User: The target is the phenylalanine--tRNA ligase beta subunit.

Target sequence: MRFSYKELKRLASLPEKVTIEEVAKAINSIGFEVEATFPFGDVEGIKFGKVLEVSKNPHGDKLNVCKIEFDDKTRIIQSTATNVVPGKVIIAFVPGSRAGGITFGEKKMKEIVSEGMLSSLTELGVSKDLVRDSYQEGIMFYDEVKDLSLDPVDYLDLQDTIIDVDILSNRSDAQSYYVMARELAAYFKTDFQ

Starting minibinder: SRFERALEANLAEFEDADLSDPKVLRRALIRIEAFSDNPGFRGIARRATNDILDRAIAAMRRR

Here is the predicted structure of the unmutated complex.
């Protein structure tokens, strides 16, 4: 089972000084087996933007040309998303942004340069395989965000670590955040939430 | 099923949560993704994900 470190920390009331390595060691000491730890939300340089205008690309079917205000400048970003309308706040991978080992840049799409890409549900931790098609073709809005200079990574608390634990396959009822958090709270002598 | 009960128990915290808050929505979705490696959970994980998203969208429209 793949545990979010931040979820375990919250449920087990782990102090800020307790490291991911100490949590992994504790899980092993309790009698489970940590198979791996790896980063999640390895994204930087993304920005909040406000959609000013949306028009159709005259050279491309279903391709929208979005004029979007950011804290530093206005950009043109193209998207096939069906739900982008003026006045909405979105997250974008602007030129120079990174996701894992990929750096985003400008790309010519149907005769018009696109200055980045609109983000989807993937920044919220959703696999495309788990959502129906209507959600795969849309983008998420963040209209409560009034300050476009906010860092979306910090705002959404995107940075996390996944702790992959080998739990016996015949014990599906033992696959529980609450069971693991209770064991960690006992180990670190903290309160289980 | 056993798998449905296990997933529902892991999501119980979110039954009354404000899913219009993107941080809360993200936490619920990550909780479901935890089961992605187990084939017994795939179908129910897909249903739970879409139910959470439908609730989130409905809550956002009420704001």
């Amino acid at each position: 089972m793949r545990f979010s470190y931040k979820e375990l920390k919250r449920l087990a009331s782990l102090p800020e000084k307790v490291t991911i390595e100490e949590v992994a060691k504790a899980i092993n000491s309790i009698g489970f087996e940590v198979e791996a730890t790896f980063p999640f939300g390895d994204v930087e340089g993304i920005k909040f933007g406000k959609v000013l205008e949306v028009s159709k690309n005259p050279h491309g079917d279903k391709l929208n040309v979005c004029k979007i205000e950011f804290d530093d400048k206005t950009r043109i970003i193209q998207s096939t998303a069906t739900n982008v309308v003026p006045g909405k706040v979105i997250i974008a991978f602007v030129p120079g942004s990174r996701a894992g080992g990929i750096t985003f840049g400008e790309k010519k799409m149907k005769e018009i340069v696109s200055e980045g890409m609109l983000s989807s549900l993937t920044e919220l931790g959703v696999s495309k395989d788990l959502v129906r098609d209507s959600y795969q073709e849309g983008i998420m809005f963040y209209d409560e965000v009034k300050d476009l200079s906010l860092d979306p990574v910090d705002y959404l608390d995107l940075q996390d670590t996944i702790i992959d634990v080998d739990i016996l396959s015949n014990r599906s009822d033992a696959q529980s955040y609450y069971v693991m958090a209770r064991e960690l709270a006992a180990y670190f002598k903290t309160d289980f939430q | 099923s056993r798998f449905e009960r296990a997933l529902e128990a892991n999501l119980a915290e979110f039954e009354d949560a404000d899913l219009s808050d993107p941080k809360v929505l993200r936490r619920a979705l990550i909780r479901i993704e935890a089961f992605s490696d187990n084939p017994g959970f795939r179908g129910i994980a897909r249903r739970a994900t879409n139910d959470i998203l439908d609730r989130a969208i409905a809550a956002m429209r009420r704001r």

All structures and binding changes here come from computed predictions of each variant's interface, not from measurements.

For the first round, would N38D make this binder worse or better at binding the target?

Expert: Neither better nor worse, by prediction. Asn38, in a binder loop, hydrogen bonds to target Gln175, whereas aspartate only grazes it. That bond appears dispensable, and the starting design remains the current lead.

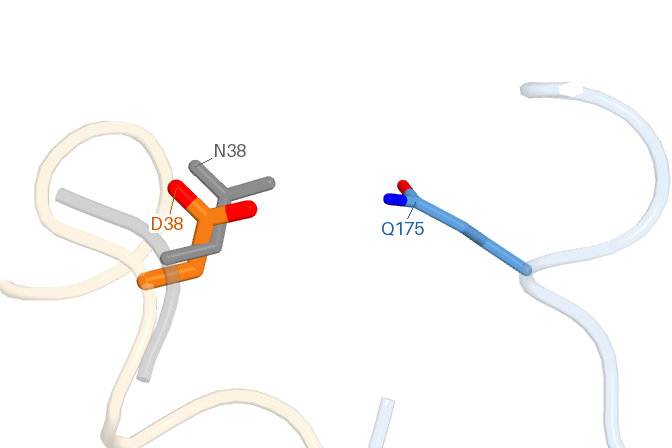
N38D beside target Gln175, with the old side chain gray, the new one orange and target residues blue. Each close-up shows one of several predicted models, with close polar atoms joined by dashes; the text counts only contacts that most of the models share.

User: Say whether A6S raises binding.

Expert: It doesn't; predicted binding is flat. Ala6, in the binder's first helix, hardly reaches target Ser172. Serine gains a hydrogen bond to the backbone of target Gln175, but binder Asn10 loses its own bond to that backbone, so the changes may cancel. The mutation is not kept.

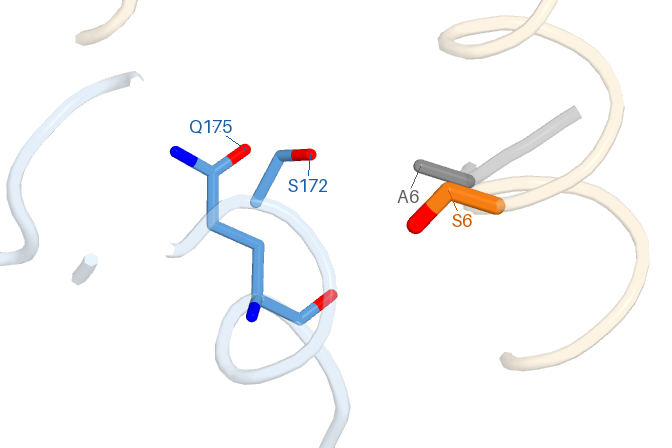
A6S with target Ser172 and Gln175.

User: What is your verdict on M60I: a help, a hindrance, or neither?

Expert: Neither, in the prediction. Met60, in the binder's third helix, rests against target Met140, while the shorter, branched isoleucine finds no lasting partner. That contact seems to contribute little, and the current lead stays.

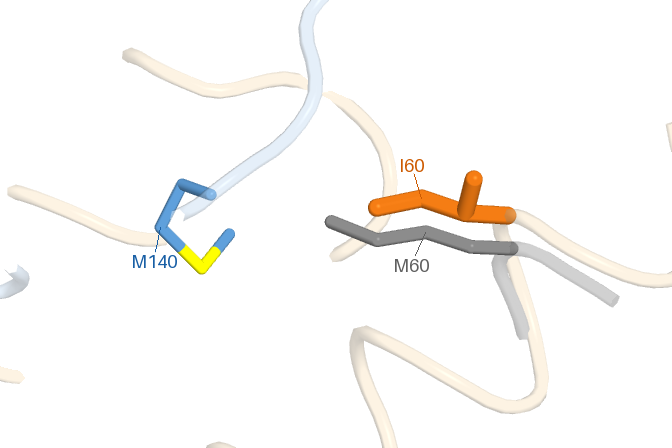
M60I with target Met140.

User: Would dropping I30Y from the panel mean missing a better binder?

Expert: No, drop it; predicted binding declines. Ile30, in the binder's second helix, sits against target Phe40. Tyrosine keeps that contact and also reaches target Ser4 and Ile162, but binder Arg26 loses its packing and backbone hydrogen bond with target Leu158, and binder Ala34 leaves target Tyr177. The larger ring may unseat its neighbors.

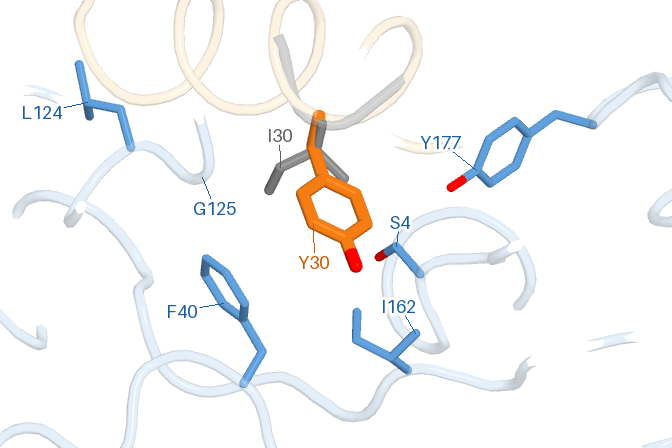
I30Y among target residues including Ser4, Phe40 and Ile162.

User: Determine whether binding rises after L53H.

Expert: No, it is predicted to fall, so leucine stays. Leu53, in the binder's third helix, nestles among target Leu121, Val131 and Tyr135, and histidine retains only Leu121. A polar ring probably suits this hydrophobic patch less well. Binder Glu33 also loses a hydrogen bond to target Ser127.

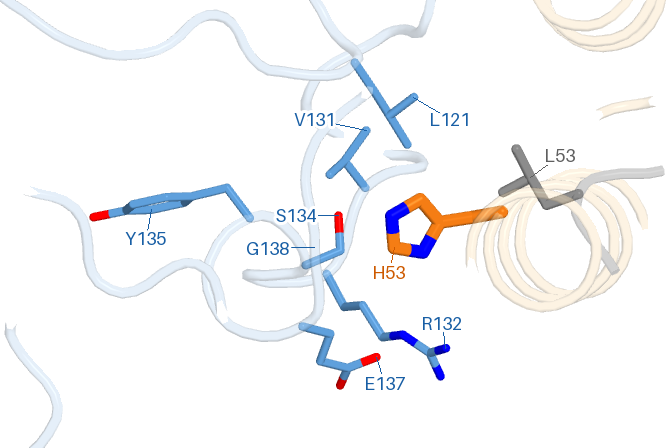
L53H with surrounding target residues, including Leu121, Val131 and Tyr135.

User: If A34G were made, would you call the result a stronger or weaker binder?

Expert: Stronger, as modelled, and it becomes the current lead. Ala34, late in the binder's second helix, touches target Met1 and Tyr177 and forms a backbone-to-backbone hydrogen bond with target Arg2. Glycine keeps only that bond. Elsewhere, binder Ser36 gains contact with target Leu130, while binder Asn10 and Phe35 lose contacts with target Gln175. Removing the methyl group may let the helix settle more comfortably, though the contacts alone don't explain the gain.

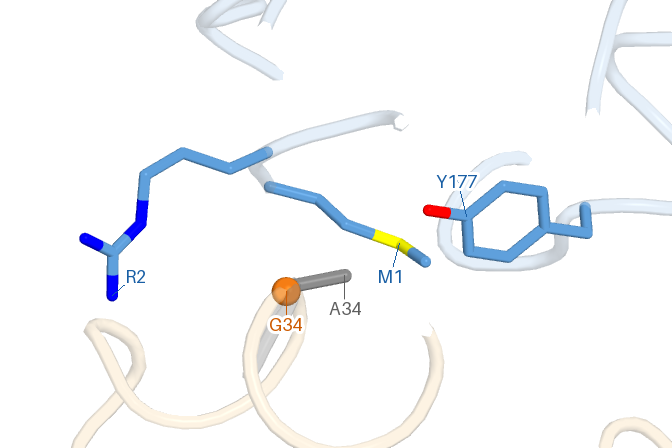
A34G with target Met1, Arg2 and Tyr177.

User: Hypothetically, would adding E13Q+L25D+R26A make binding worse or better?

Expert: Far worse, by prediction, so none is kept. In the current lead, binder Glu13 hydrogen bonds to target Tyr178, and binder Leu25 skims target Leu124 and Met140. Binder Arg26 lies against the target's Leu124 and Leu158, bonds to its Asp157 backbone and forms a salt bridge with its Asp160. The variant cannot be placed reliably, so its contacts are unknown. Losing the long arginine and putting a charge near hydrophobic residues are plausible causes, but this round cannot separate the mutations.

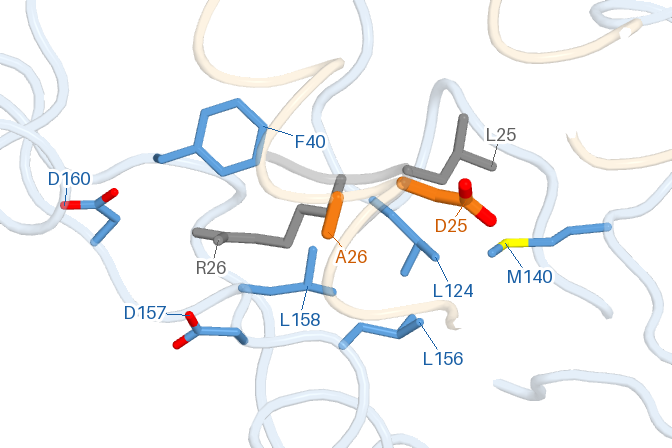
R26A and L25D with target residues including Leu124, Met140, Leu158 and Asp160.

User: Say whether R31L raises binding.

Expert: It doesn't; it lowers predicted binding and is set aside. Arg31, in the binder's second helix, forms a salt bridge with the target's Glu7, hydrogen bonds to its Tyr178 and leans on its Tyr177, though close to its like-charged Arg10. Leucine keeps only Tyr177, and binder Arg27 also stops packing against target Glu7. Reduced contact around that glutamate may be the cost.

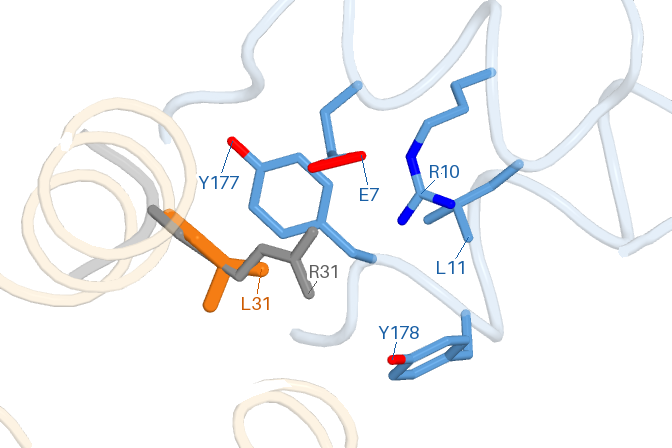
R31L with target Glu7, Arg10, Leu11, Tyr177 and Tyr178.

User: How do you judge E13L+R27Q+I30R: a help, a hindrance, or neither?

Expert: A large predicted hindrance, leaving the current lead unchanged. Beforehand, binder Glu13 bonds to target Tyr178, binder Arg27 pairs with target Glu7, and binder Ile30 meets target Phe40. Afterward, no dependable arrangement of the complex emerges. Giving up polar pairings while putting a charge at a hydrophobic contact could explain this, but no single mutation can be blamed.

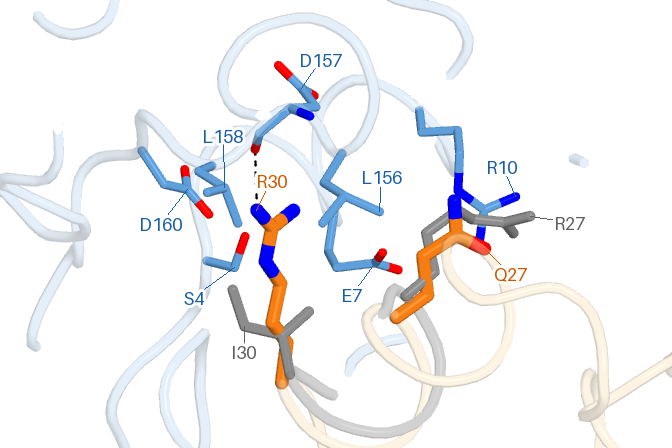
I30R and R27Q with target residues including Ser4, Glu7 and Arg10.

User: If I left R26M+E33Q+G40N off the panel, would I miss a better binder?

Expert: Yes, keep it; it is predicted to bind better and becomes the current lead, with A34G retained. In the binder's second helix, Met26 gives up arginine's polar bonds to target Asp157 and Asp160 and lies against target Phe40, Leu156 and Leu158, a hydrophobic surface that plausibly suits methionine. Binder Glu33 engages only target Ser127, whereas glutamine bonds to the backbones of target Gly125 and Ser127 and also contacts target Val126 and Leu130. Its amide can donate hydrogen bonds, which a carboxylate cannot. Binder position 40 makes no persistent contact either way. The gain belongs to the set, since no mutation is isolated.

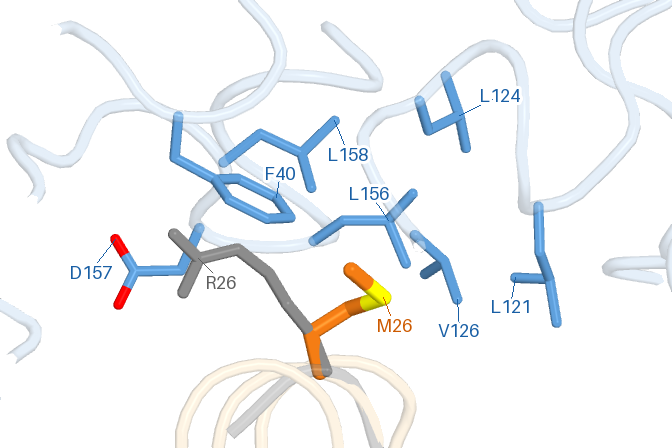
R26M among target residues including Phe40, Leu156 and Leu158.

User: Determine whether binding rises after A6I+A9G+N10D.

Expert: No, computed binding stays flat, and the current lead holds. In the binder's first helix, Ile6 and Gly9 only brush the target. Asp10 keeps asparagine's bond to the target Tyr177 backbone and adds bonds to target Ser176 and the Tyr178 backbone. However, binder Glu13 and Arg31 lose their bonds to that Tyr178, and Glu13 its salt bridge to target Arg10, perhaps offsetting the additions.

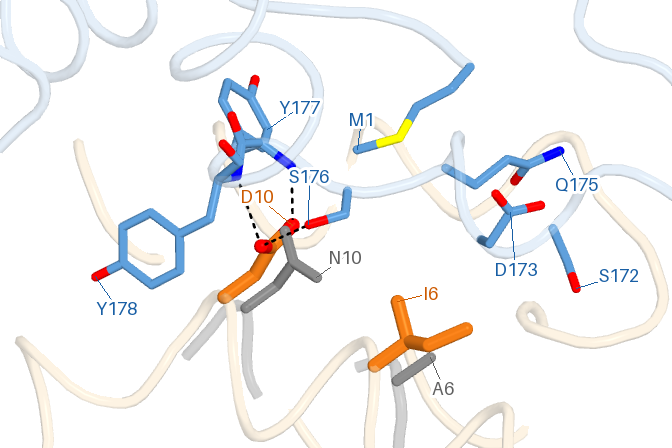
N10D and A6I with target residues including Ser172, Ser176, Tyr177 and Tyr178.

User: With F35Y+T49S+N50H, would you expect a stronger or weaker binder?

Expert: Weaker, by prediction, so the set is not adopted. Binder Tyr35 touches target Met1 as phenylalanine does. In the binder's third helix, Ser49 keeps threonine's contact with target Leu130 and adds a bond to its backbone. Binder His50 still meets target Val131 and Arg132 but lacks asparagine's bonds to the target Leu130 and Arg132 backbones. That loss may matter, as may binder Lys23 leaving target Tyr155 and Leu156, but the effects are entangled.

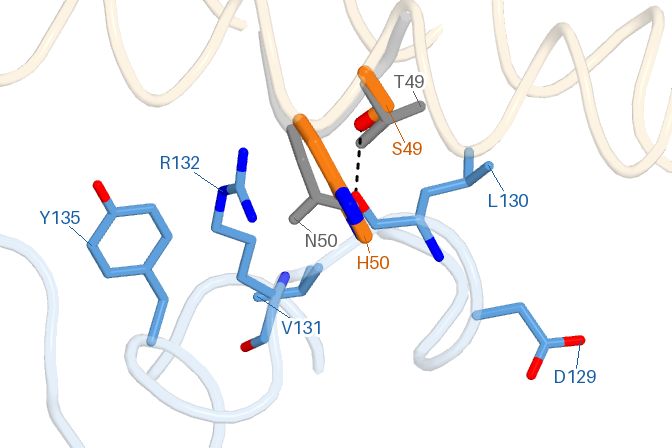
N50H and T49S with target Asp129, Leu130, Val131, Arg132 and Tyr135.

User: Would Q33F make binding worse or better?

Expert: Worse, as modelled, so glutamine stays. Binder Gln33 bonds to the target loop's backbone at Gly125 and Ser127. Phenylalanine's side chain cannot, and it instead contacts target Arg2, Phe38 and Ile162. The new packing apparently fails to replace the hold on that loop.

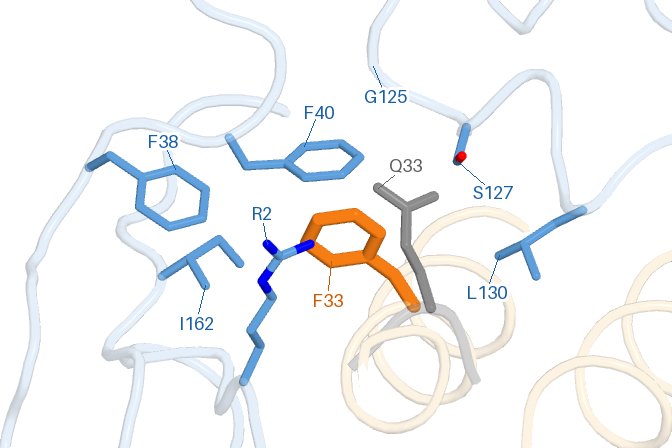
Q33F with target residues including Arg2, Phe38, Gly125, Ser127 and Ile162.

User: Say whether A6I alone raises binding.

Expert: It doesn't; predicted binding is level, and the current lead stands. Binder Ala6 has no consistent partner here. Isoleucine reaches target Ser172, and binder Phe41 picks up target Gln175, but extra contact in this region seems to count for little.

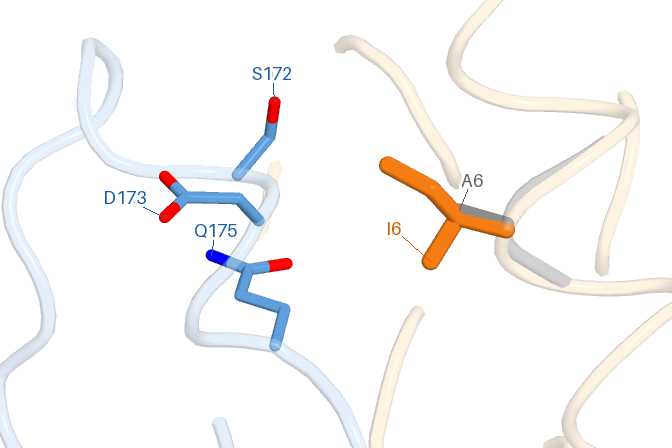
A6I with target Ser172, Asp173 and Gln175.

User: Is K23R+F35E+D37K a help, a hindrance, or neither?

Expert: A predicted hindrance, so it is not carried forward. Binder Lys23 lies along target Tyr155, Leu156 and Asp157, while arginine keeps only Tyr155. Glutamate at binder position 35 trades phenylalanine's contact with target Met1 for a salt bridge to target Arg2. In the binder loop, Lys37 replaces an aspartate near like-charged target Asp164 and pairs with the target's Glu35. Binder Glu13 also loses its bond to target Tyr178. Together, the losses seem to outweigh the new salt bridges.

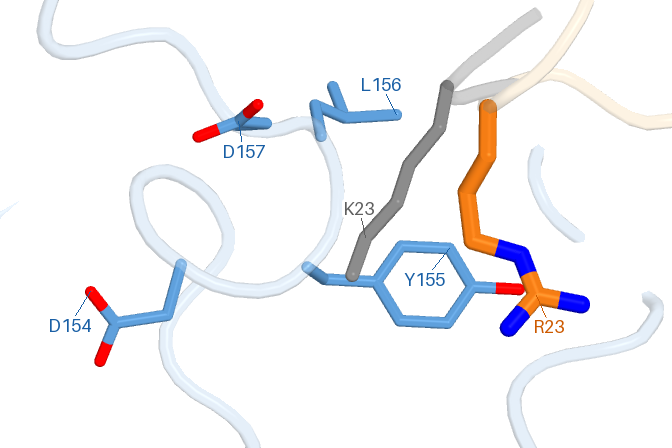
K23R with target Asp154, Tyr155, Leu156 and Asp157.

User: Would dropping R31V mean missing a better binder?

Expert: No, it is predicted to bind about the same, and the current lead stays. Binder Val31 loses arginine's salt bridge to target Glu7 and bond to target Tyr178, but touches target Glu7 and Tyr177 and removes a positive charge near target Arg10. Arginine therefore seems replaceable. Valine's contact with Glu7 may explain why it fares better than leucine, although those mutations are made on different leads.

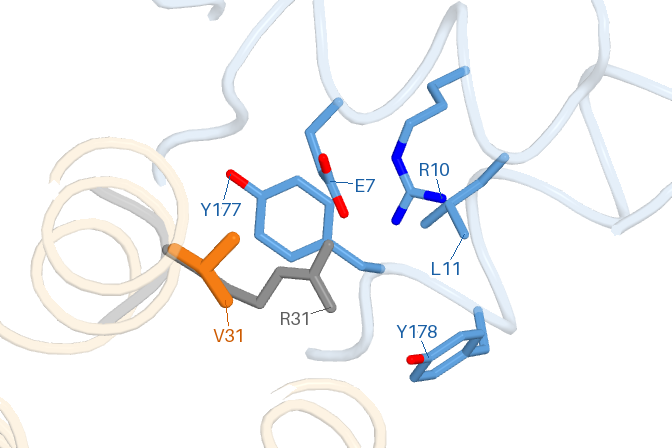
R31V with target Glu7, Arg10, Leu11, Tyr177 and Tyr178.

User: Which design is best overall, and what does this target want from a binder?

Expert: The best carries R26M+E33Q+A34G+G40N. It is predicted to bind far better than the start, with a confidently modelled interface.

Final sequence: SRFERALEANLAEFEDADLSDPKVLMRALIRIQGFSDNPNFRGIARRATNDILDRAIAAMRRR

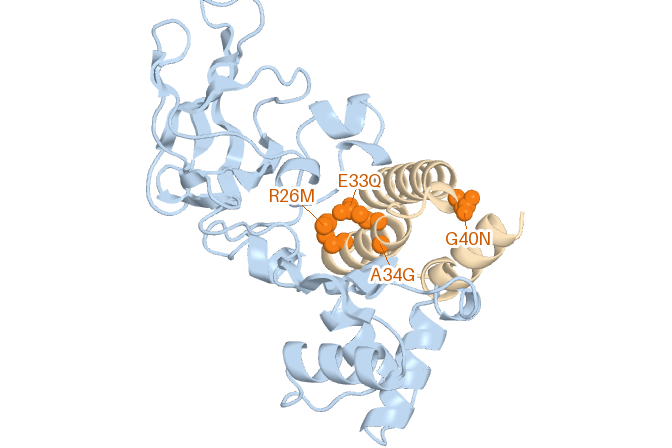
The whole final complex, with the target pale blue, the binder pale orange and side chains that differ from the start as orange spheres.

The predictions favor an interface carried mainly by the binder's second and third helices. On the second, they favor Met26 and Ile30 as hydrophobic partners for target Phe40, an amide at 33 for the target backbone at Gly125 and Ser127, and glycine at 34 beside target Arg2. Met26 and Gln33 are gains only as part of a set. Binder Lys23 along target Tyr155, Arg27 at target Glu7 and Phe35 on target Met1 look worth keeping, though they too change only in groups. At binder position 31, arginine and valine both serve.

On the third helix, the predictions favor hydrophobic Leu53 against target Leu121 and Tyr135, and probably the Asn50 amide for the target backbone at Leu130 and Arg132. Binder positions 6, 38 and 60 tolerate the substitutions tried without benefit.

They disfavor tyrosine at binder position 30, leucine at 31, phenylalanine at 33 and histidine at 53, and most strongly the combinations that replace Glu13 while introducing a charge at hydrophobic position 25 or 30.